The target is the archaeal large ribosomal subunit protein eL30: MDMDRALKIAMRTGKVLLGAKEAIKSIKRGQAKVVVVASNCPSWIKEKLEGVKVIEYDGLNTELGPACGKPFAVSVLTIVDPGESGLVKGKEG

The starting binder is a nanobody, numbered sequentially along its chain: QVQLVESGGGPVEAGGSLRLSCAASGRTSSIDAMAWFRQAPGKEREFLSVLVDSLNFTSIADSVKGRFTMSRDPAKITVYLQMNGLKPEDTAVYYCAAHRSSRYLRPTSASQYDDWGQGTQVTVSS

Here is the predicted structure of the unmutated complex.
């Protein structure tokens, strides 16, 4: 499953938070499973995303927003519940 | 240290199919992601696909979406690239790459991958 489709499924069937502030809060609460950042996400934001797997989306914030089904730019999004997207691996191999 | 060996390349006619394999050996428990890249003569290395083990995540480049599919064997030490509908512009050396366990991954950047195979040549004739 490609990233854009996986993100849209997660938005529809799971729980996704938008923005760096929400990402940091969800990490502190132990809720964040994976964080996705746009290619132009500032480094100072990425440095604050500790304790979670971070994947860089191949596109600018103006591309990541539409990729997850939003009409606005998104620099950071957080998967809390992947729903049916398959974005978060279970503990078993 | 991880060793990667690609296979399955060769000559093929336009419209044909090939299945590339990449077998990993060595310290394979350190691998978090495996990817396919290709490099055509005179061109820069092009990202094709990635499978991220820790996140059960697979991505494929738009340029080959619908024609190429990445998969992995159940033992997770061999990845495949199934290539259908091959065109002369797909002629390239195909490389397998591995990203070792780390918190951050930029899947499309070749510099993010620690281990590389020697490549397998795919030549598509018209």
């Amino acid at each position: 499953m490609d990233m854009d489709r996986a993100l849209k499924i997660a938005m529809r069937t799971g729980k996704v938070l938008l923005g760096a502030k929400e990402a940091i809060k969800s990490i502190k609460r132990g809720q964040a499973k994976v964080v996705v950042v746009a290619s132009n996400c500032p480094s100072w934001i990425k440095e604050k995303l500790e304790g979670v797997k971070v994947i860089e989306y191949d596109g600018l914030n103006t591309e990541l927003g539409p990729a997850c089904g939003k009409p606005f730019a998104v620099s950071v999004l957080t998967i809390v519940d992947p729903g049916e997207s398959g974005l978060v691996k279970g503990k078993e191999g | 240290q991880v060793q990667l060996v690609e296979s399955g390349g060769g000559p093929v006619e336009a419209g044909g199919s090939l299945r590339l394999s990449c077998a990993a050996s060595g310290r394979t428990s350190s691998i978090d992601a495996m990817a396919w890249f290709r490099q055509a003569p005179g061109k820069e290395r092009e990202f094709l696909s990635v499978l991220v083990d820790s996140l059960n995540f697979t991505s494929i480049a738009d340029s080959v979406k619908g024609r190429f599919t990445m998969s992995r064997d159940p033992a997770k030490i061999t990845v495949y690239l199934q290539m259908n509908g091959l065109k002369p512009e797909d002629t390239a050396v195909y490389y397998c790459a591995a990203h070792r366990s780390s918190r951050y991954l930029r899947p499309t950047s070749a510099s993010q991958y620690d281990d590389w195979g020697q490549g397998t040549q795919v030549t598509v004739s018209s």

Every structure and binding outcome here is computed rather than measured.

## Trial 1: Tyr104 and Leu105

Tryptophan goes in place of Tyr104 and aspartate in place of Leu105, both in the binder's CDR3. The tyrosine lies against target Val37, Lys46, Val54 and Glu56 and hydrogen-bonds to Glu56; the leucine pairs its backbone with Val54 and Glu56.

Upon these edits, the complex is predicted to form far less readily, and the starting design remains the parent sequence. No reliable pose emerges. Tryptophan may be too bulky, or aspartate may repel target Glu56.

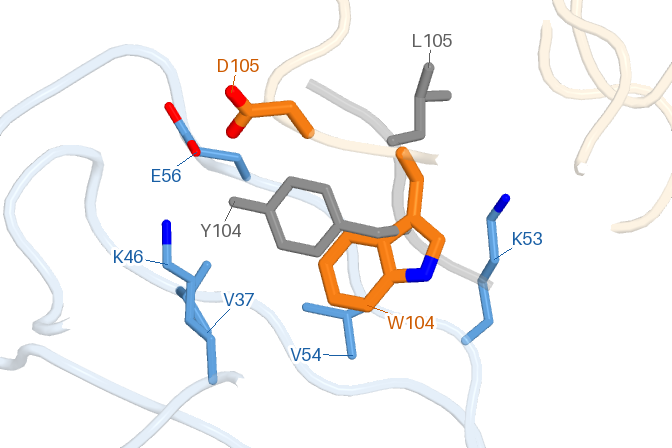
Tryptophan 104 and aspartate 105 are overlaid on the earlier pose near Val54 and Glu56, with old side chains gray, new ones orange and target residues blue. Each close-up shows one of several predicted models, with close polar atoms joined by dashes; some don't hold up in repeat predictions, and the text doesn't count them.

## Trial 2: Asn56 and Tyr104

Threonine replaces Asn56, a CDR2 residue resting on target Lys89, and leucine replaces Tyr104.

Versus the parent sequence, this variant is predicted to be a much weaker binder, and it is dropped. Its placement is uncertain. Leucine cannot hydrogen-bond to target Glu56, though the threonine may also contribute.

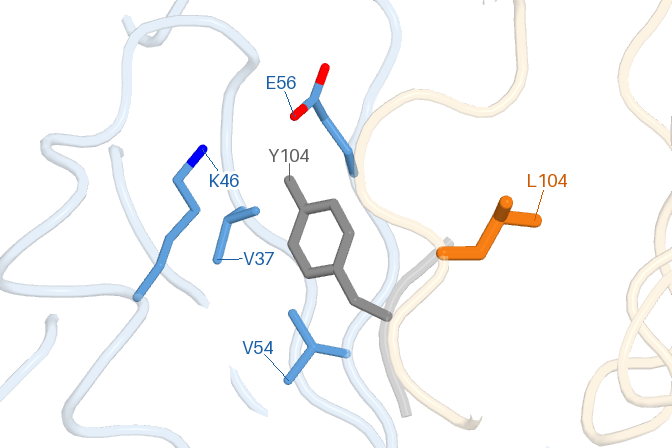
Leucine in place of Tyr104 is shown with target Val37, Lys46, Val54 and Glu56.

## Trial 3: Leu105, Pro107 and Thr108

CDR3 takes alanine in place of Leu105, tyrosine in place of Pro107 and tryptophan in place of Thr108. The leucine binds through its backbone, the proline touches target Ile55, and the threonine touches Asp58.

Predicted binding improves, and this becomes the parent sequence. Ala105 keeps the backbone pairing, Tyr107 still meets target Ile55, and Trp108 spans Glu56 and Asp58. The larger rings probably cover more surface, offsetting the loss of binder Arg106's salt bridge to Glu56.

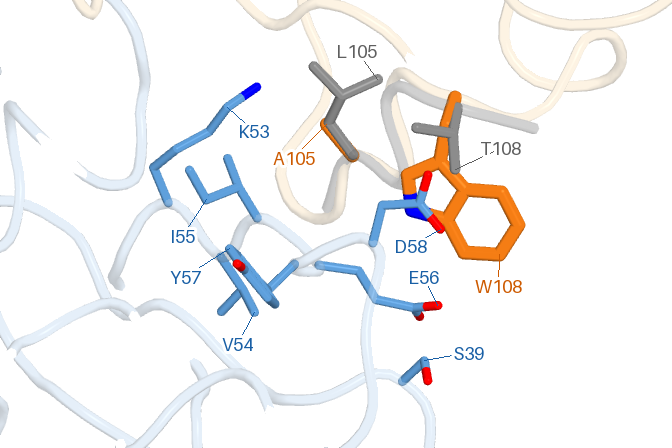
Alanine 105 and tryptophan 108 are shown along target Val54 to Asp58.

## Trial 4: Tyr104, Arg106 and Trp108

Lysine replaces Tyr104, tyrosine replaces Arg106, and glutamate replaces Trp108. All three outgoing residues touch target Glu56, and the tryptophan also touches Asp58.

With these edits, the modelled complex forms far less readily, so the parent sequence stands. There is no dependable pose to inspect. Glutamate beside two target carboxylates is a plausible liability, as is losing the ring at 104.

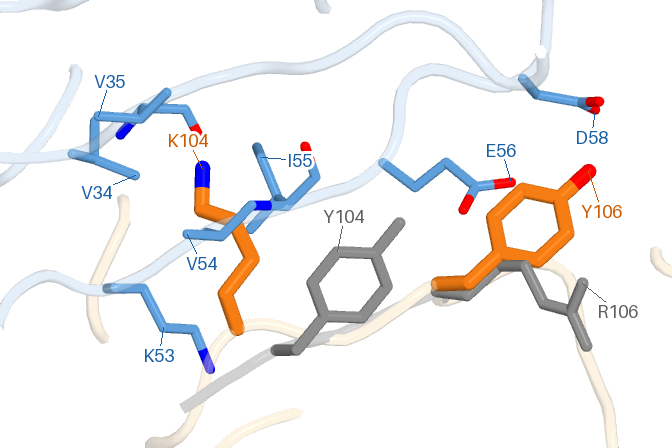
Lysine 104 and tyrosine 106 are overlaid on the earlier pose near target Val54, Ile55 and Glu56.

## Trial 5: Ser54, Leu55 and Phe57

CDR2 takes aspartate in place of Ser54, methionine in place of Leu55 and leucine in place of Phe57. The serine touches target Lys91, the leucine Ile55, and the phenylalanine Met3, Ile55 and Leu87.

This variant is predicted to be the stronger binder and becomes the parent sequence. Met55 reaches target Val34, Ile55 and Leu87, Leu57 retains Met3 and Leu87, and Asp54 grazes Gly86 and Lys89. Binder Arg103 gains a hydrogen bond to the Val52 backbone. Flexible aliphatic chains may fit this hydrophobic patch better, although no edit is tested alone.

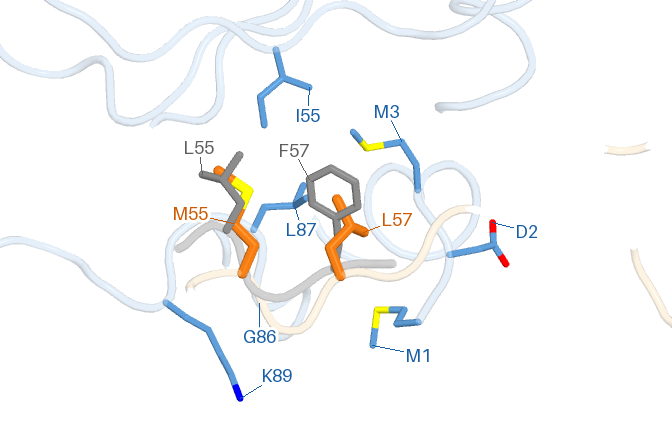
Methionine 55 and leucine 57 are shown with target Met3, Ile55 and Leu87.

## Trial 6: Tyr104 and Ala105

Asparagine goes in place of Tyr104, the ring beside target Val37 and Val54, and methionine in place of backbone-paired Ala105.

Predicted binding deteriorates sharply, and both edits are discarded. The model finds no convincing arrangement. Since position 105 has accommodated both leucine and alanine, I suspect the small, polar asparagine more.

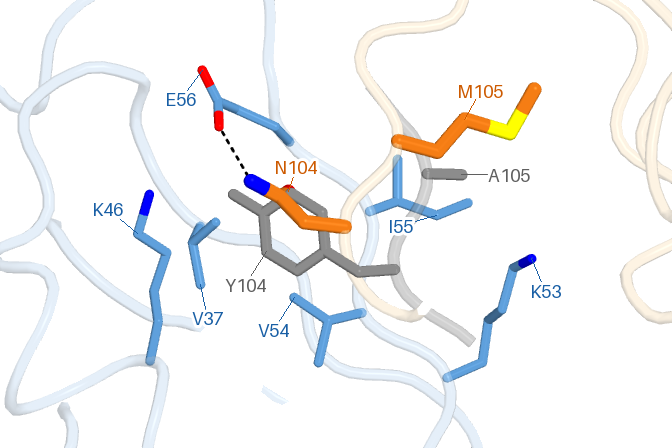
Asparagine 104 and methionine 105 are shown with target Val37, Lys46, Val54 and Glu56.

## Trial 7: Ser102 and Tyr104

Tryptophan replaces Ser102, whose backbone hydrogen-bonds to target Lys53, and phenylalanine replaces Tyr104, removing only its hydroxyl.

Upon these edits, the complex is expected to form far less readily, and the parent sequence is kept. No trustworthy pose results. Either the hydroxyl's bond to target Glu56 matters greatly, or tryptophan crowds the loop, or both.

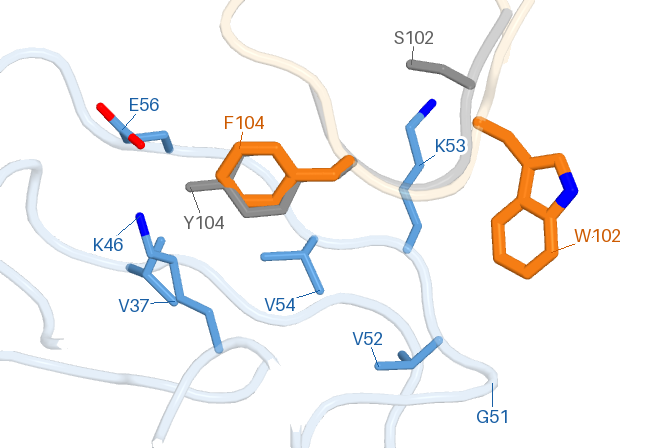
Tryptophan 102 and phenylalanine 104 are shown with target Lys53, Val54 and Glu56.

## Trial 8: Tyr104 and Arg106

Histidine goes in place of Tyr104, and lysine in place of Arg106; both outgoing residues lie against target Glu56.

Versus the parent sequence, the variant is predicted to be the weaker binder and is set aside. Lys106 still touches target Glu56, but His104 keeps only Val54, losing Val37, Lys46 and Glu56. The shorter ring probably cannot span the site as tyrosine does.

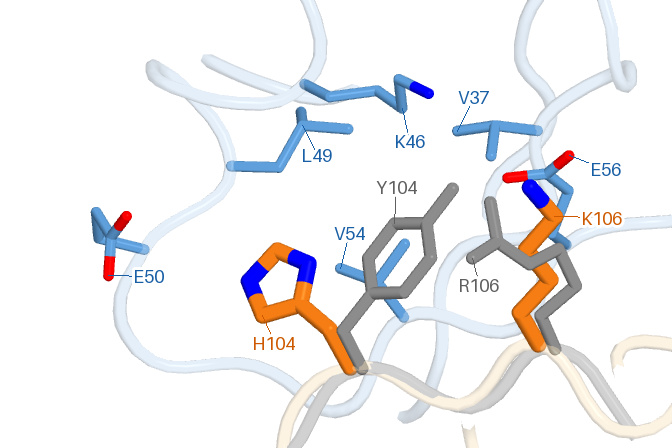
Histidine 104 and lysine 106 are shown with target Val37, Lys46, Val54 and Glu56.

## Trial 9: Leu57, Arg103 and Tyr104

Valine replaces Leu57, proline replaces Arg103, and histidine replaces Tyr104. The leucine touches target Met3 and Leu87. The arginine rests on Val52, hydrogen-bonds to the Leu49 and Val52 backbones, and pairs its own backbone with Val54.

Computed binding deteriorates, leaving the parent sequence unchanged. Pro103 keeps only the backbone pairing, and His104 again touches only target Val54. Val57 meets Met1, Ala6 and Leu87. Binder Asn56 gains a backbone bond to Gly86 and binder Lys65 a salt bridge to Asp2, but these apparently cannot repay the CDR3 losses.

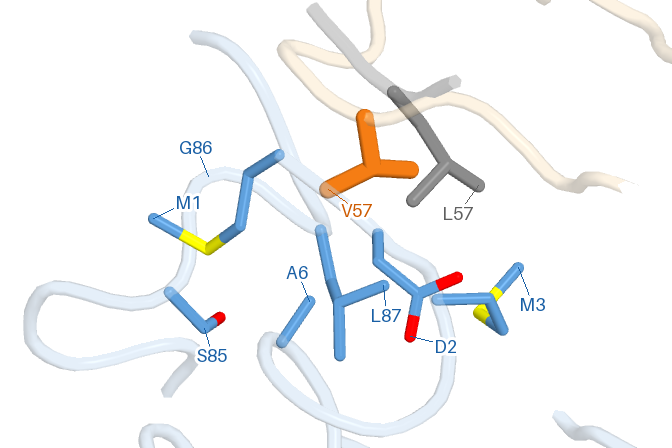
Valine in place of Leu57 is shown with target Met1, Met3, Ala6 and Leu87.

## Trial 10: Ser102 and Arg106

Glycine goes in place of Ser102, beside target Lys53, and serine in place of Arg106, beside Glu56.

With these edits, the modelled complex forms less readily, and neither is retained. Gly102 preserves the backbone bond and Ser106 adds a hydrogen bond to target Glu56. However, binder Leu57 loses Leu87 and binder Tyr104 loses Val37. Glycine may loosen the loop, though that is conjecture.

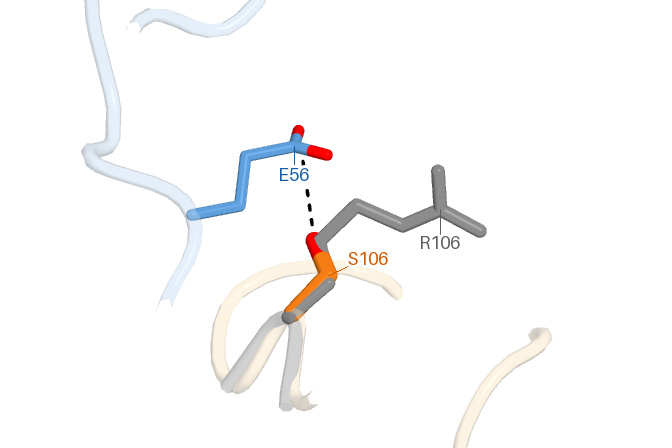
Serine in place of Arg106 is shown with target Glu56.

## Trial 11: Met55, Arg103 and Trp108

Leucine replaces Met55, tyrosine replaces Arg103, and threonine replaces Trp108. The methionine sits on target Val34, Ile55 and Leu87, the arginine bonds to the Leu49 and Val52 backbones, and the tryptophan covers Glu56 and Asp58.

This variant is predicted to be a far weaker binder than the parent sequence, which stays. Its pose is unresolved. Leu55 and Thr108 both docked in the starting design, so suspicion falls on Tyr103, which lacks arginine's multiple hydrogen-bond donors, though the reversions could add to the cost.

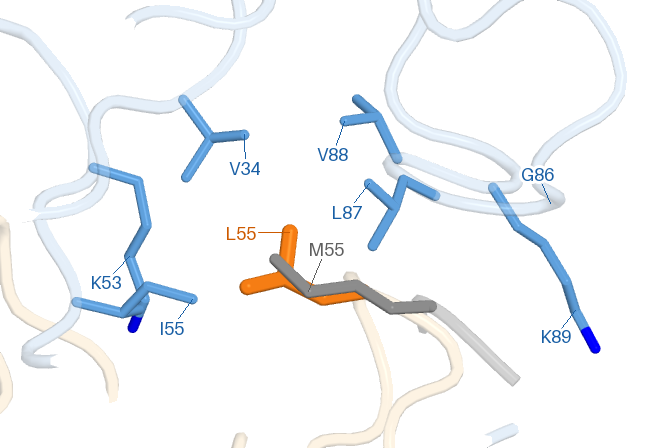
Leucine in place of Met55 is shown with target Val34, Ile55 and Leu87.

## Trial 12: Leu57 and Arg106

Isoleucine goes in place of Leu57, which touches target Met3 and Leu87, and asparagine in place of Arg106, which touches Glu56.

Predicted binding remains comparable, and the parent sequence is retained. Ile57 keeps only target Leu87, and binder Trp108 stops packing against Glu56. Meanwhile, Asn106 hydrogen-bonds to Glu56 and binder Tyr104 to Lys46. The changes seem to cancel, suggesting that 106 need not be charged.

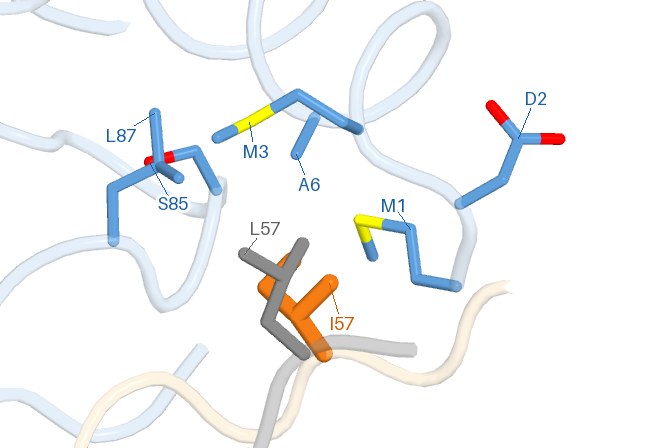
Isoleucine in place of Leu57 is shown with target Met3 and Leu87.

## Trial 13: Ala105 and Tyr107

Isoleucine replaces Ala105, paired with the target's Val54 and Glu56 backbone, and valine replaces Tyr107, which lies on Ile55.

Upon these edits, the complex is predicted to form much less readily, and they are dropped. No pose is credible. Two beta-branched residues might distort the loop, or valine may cover too little of the target.

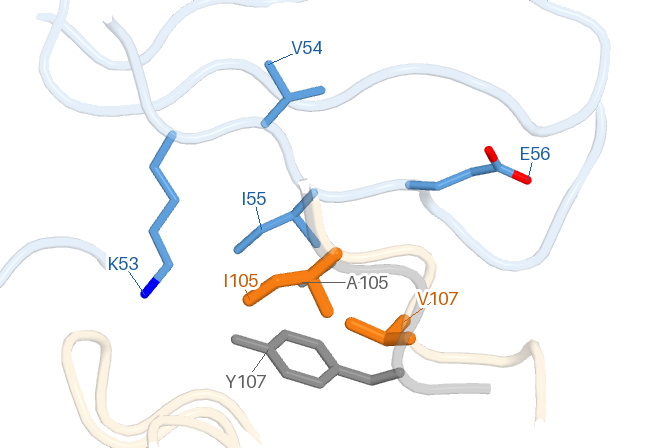
Isoleucine 105 and valine 107 are shown along target Lys53 to Glu56.

## Trial 14: Arg103 and Tyr107

Proline goes in place of Arg103, which bonds to target Leu49, Val52 and Val54, and glutamine in place of Tyr107, over Ile55.

Versus the parent sequence, this is expected to be a far weaker binder and goes no further. It has no well-defined pose. Pro103 still allowed one in trial 9, so a polar glutamine over the target's isoleucine may compound the loss of arginine.

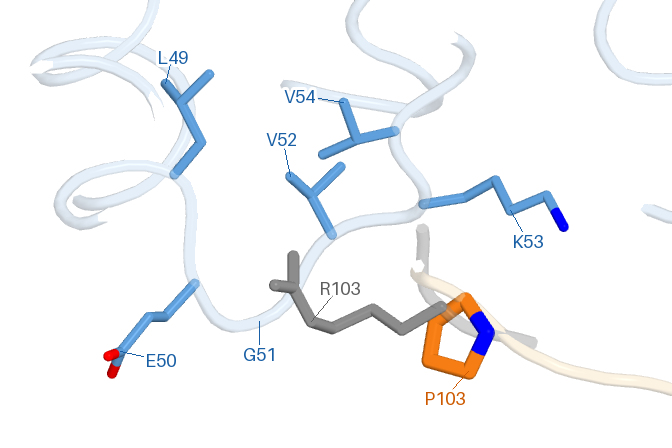
Proline in place of Arg103 is overlaid on the earlier pose beside target Leu49, Val52 and Val54.

## Trial 15: His99 and Ser101

Serine replaces His99 and arginine replaces Ser101, two CDR3 positions without persistent target contacts.

Predicted binding improves, giving a new parent sequence. Neither new residue steadily touches the target, but binder Tyr104 gains a hydrogen bond to Lys46 and binder Tyr107 one to Lys53. Direct contacts at the edited sites cannot explain this; an effect on loop shape is possible.

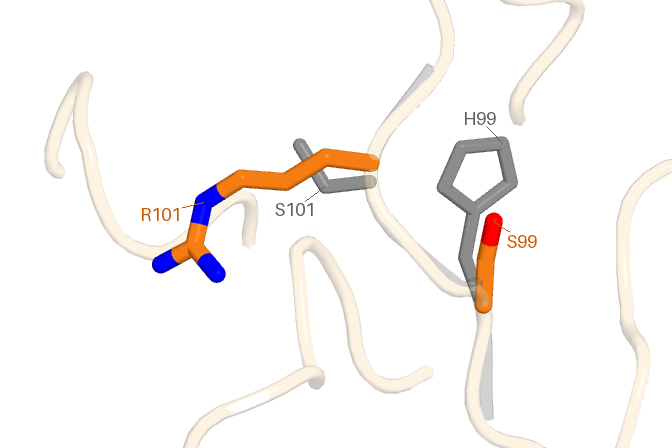
Serine 99 and arginine 101 are shown, with no target residue near enough to draw.

## Trial 16: Val52 and Ala105

Isoleucine goes in place of the binder's Val52, a CDR2 residue with no lasting target contact, and leucine in place of backbone-paired Ala105.

With these edits, the modelled complex forms more readily, and both enter the parent sequence. Ile52 reaches target Ile55, plausibly extending the hydrophobic contact, while Leu105 pairs as before. Binder Phe47 and Leu57 pick up target Asp58 and Met1, respectively. There are apparent costs: binder Asp62 approaches the like-charged Glu63, Thr58 loses a hydrogen bond to Met1, and Tyr104 loses Val37 and its hydrogen bond to Lys46.

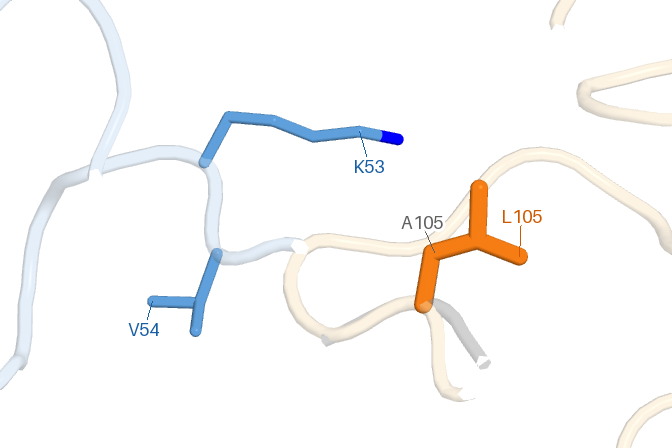
Leucine in place of Ala105 is shown with target Lys53 and Val54.

## Trial 17: Arg103 and Tyr104

Lysine replaces Arg103, which bonds to target Leu49, Val52 and Val54. Isoleucine replaces Tyr104, which touches Lys46, Val54 and Glu56.

The variant is predicted to be a far weaker binder, so the parent sequence holds. Lys103 merely brushes target Val54, and Ile104 keeps the packing without the Glu56 hydrogen bond. Binder Arg106 regains its salt bridge, but Phe47 loses target Asp58, and Asn56 and Leu57 lose Met1. Charge and hydrophobic bulk seem poor substitutes for the original hydrogen bonds.

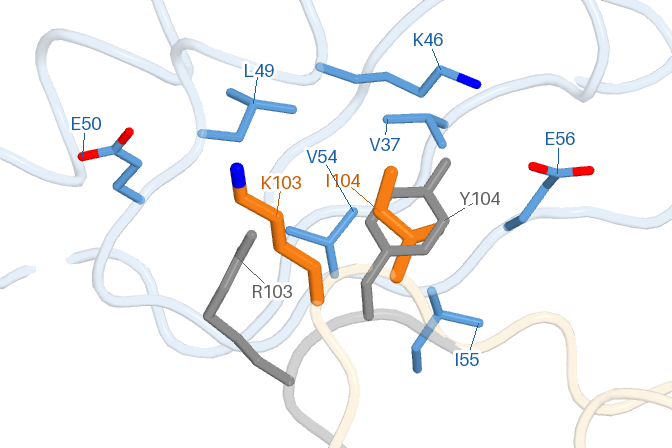
Lysine 103 and isoleucine 104 are shown with target Leu49, Val54 and Glu56.

## What the target wants

The best design comes from trial 16 and is predicted to bind far better than the start, with a confidently modelled interface: QVQLVESGGGPVEAGGSLRLSCAASGRTSSIDAMAWFRQAPGKEREFLSVLIDDMNLTSIADSVKGRFTMSRDPAKITVYLQMNGLKPEDTAVYYCAASRRSRYLRYWSASQYDDWGQGTQVTVSS

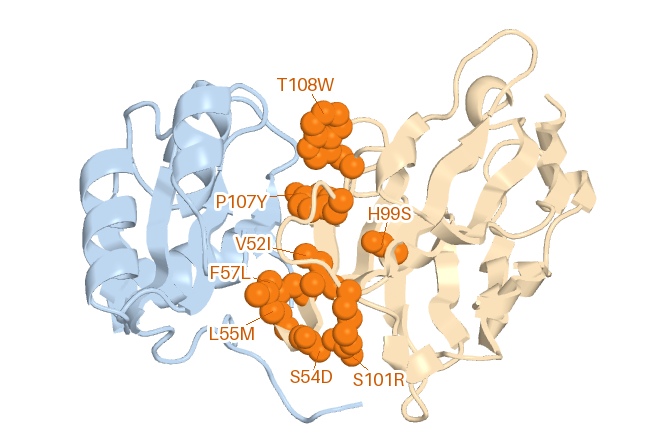
The final complex shows the target in pale blue, the binder in pale orange, and side chains that differ from the start as orange spheres.

The predictions favor a CDR3 whose residues 103 and 105 pair with the target strand at Val54 and Glu56. Arginine suits 103, donating hydrogen bonds to the target's Leu49 and Val52 backbones. Tyrosine suits 104, combining a packing ring with a hydroxyl for Glu56. Every variant replacing either fares worse, although each also carries other edits.

Leucine or alanine serves at 105, and 106 tolerates asparagine as well as arginine. Large aromatics are favored at 107 and 108, covering target Ile55 to Asp58. In CDR2, the models prefer aliphatic or methionine side chains at 52, 55 and 57, against target Met3, Val34, Ile55 and Leu87. Binder Asp32 retains a salt bridge to Lys53, and Ser99 with Arg101 appears to help indirectly.

With the caution that edits come in groups, the predictions argue against replacing Ser102 with glycine or tryptophan, putting valine or glutamine at 107, and placing acidic side chains beside target Glu56 and Asp58.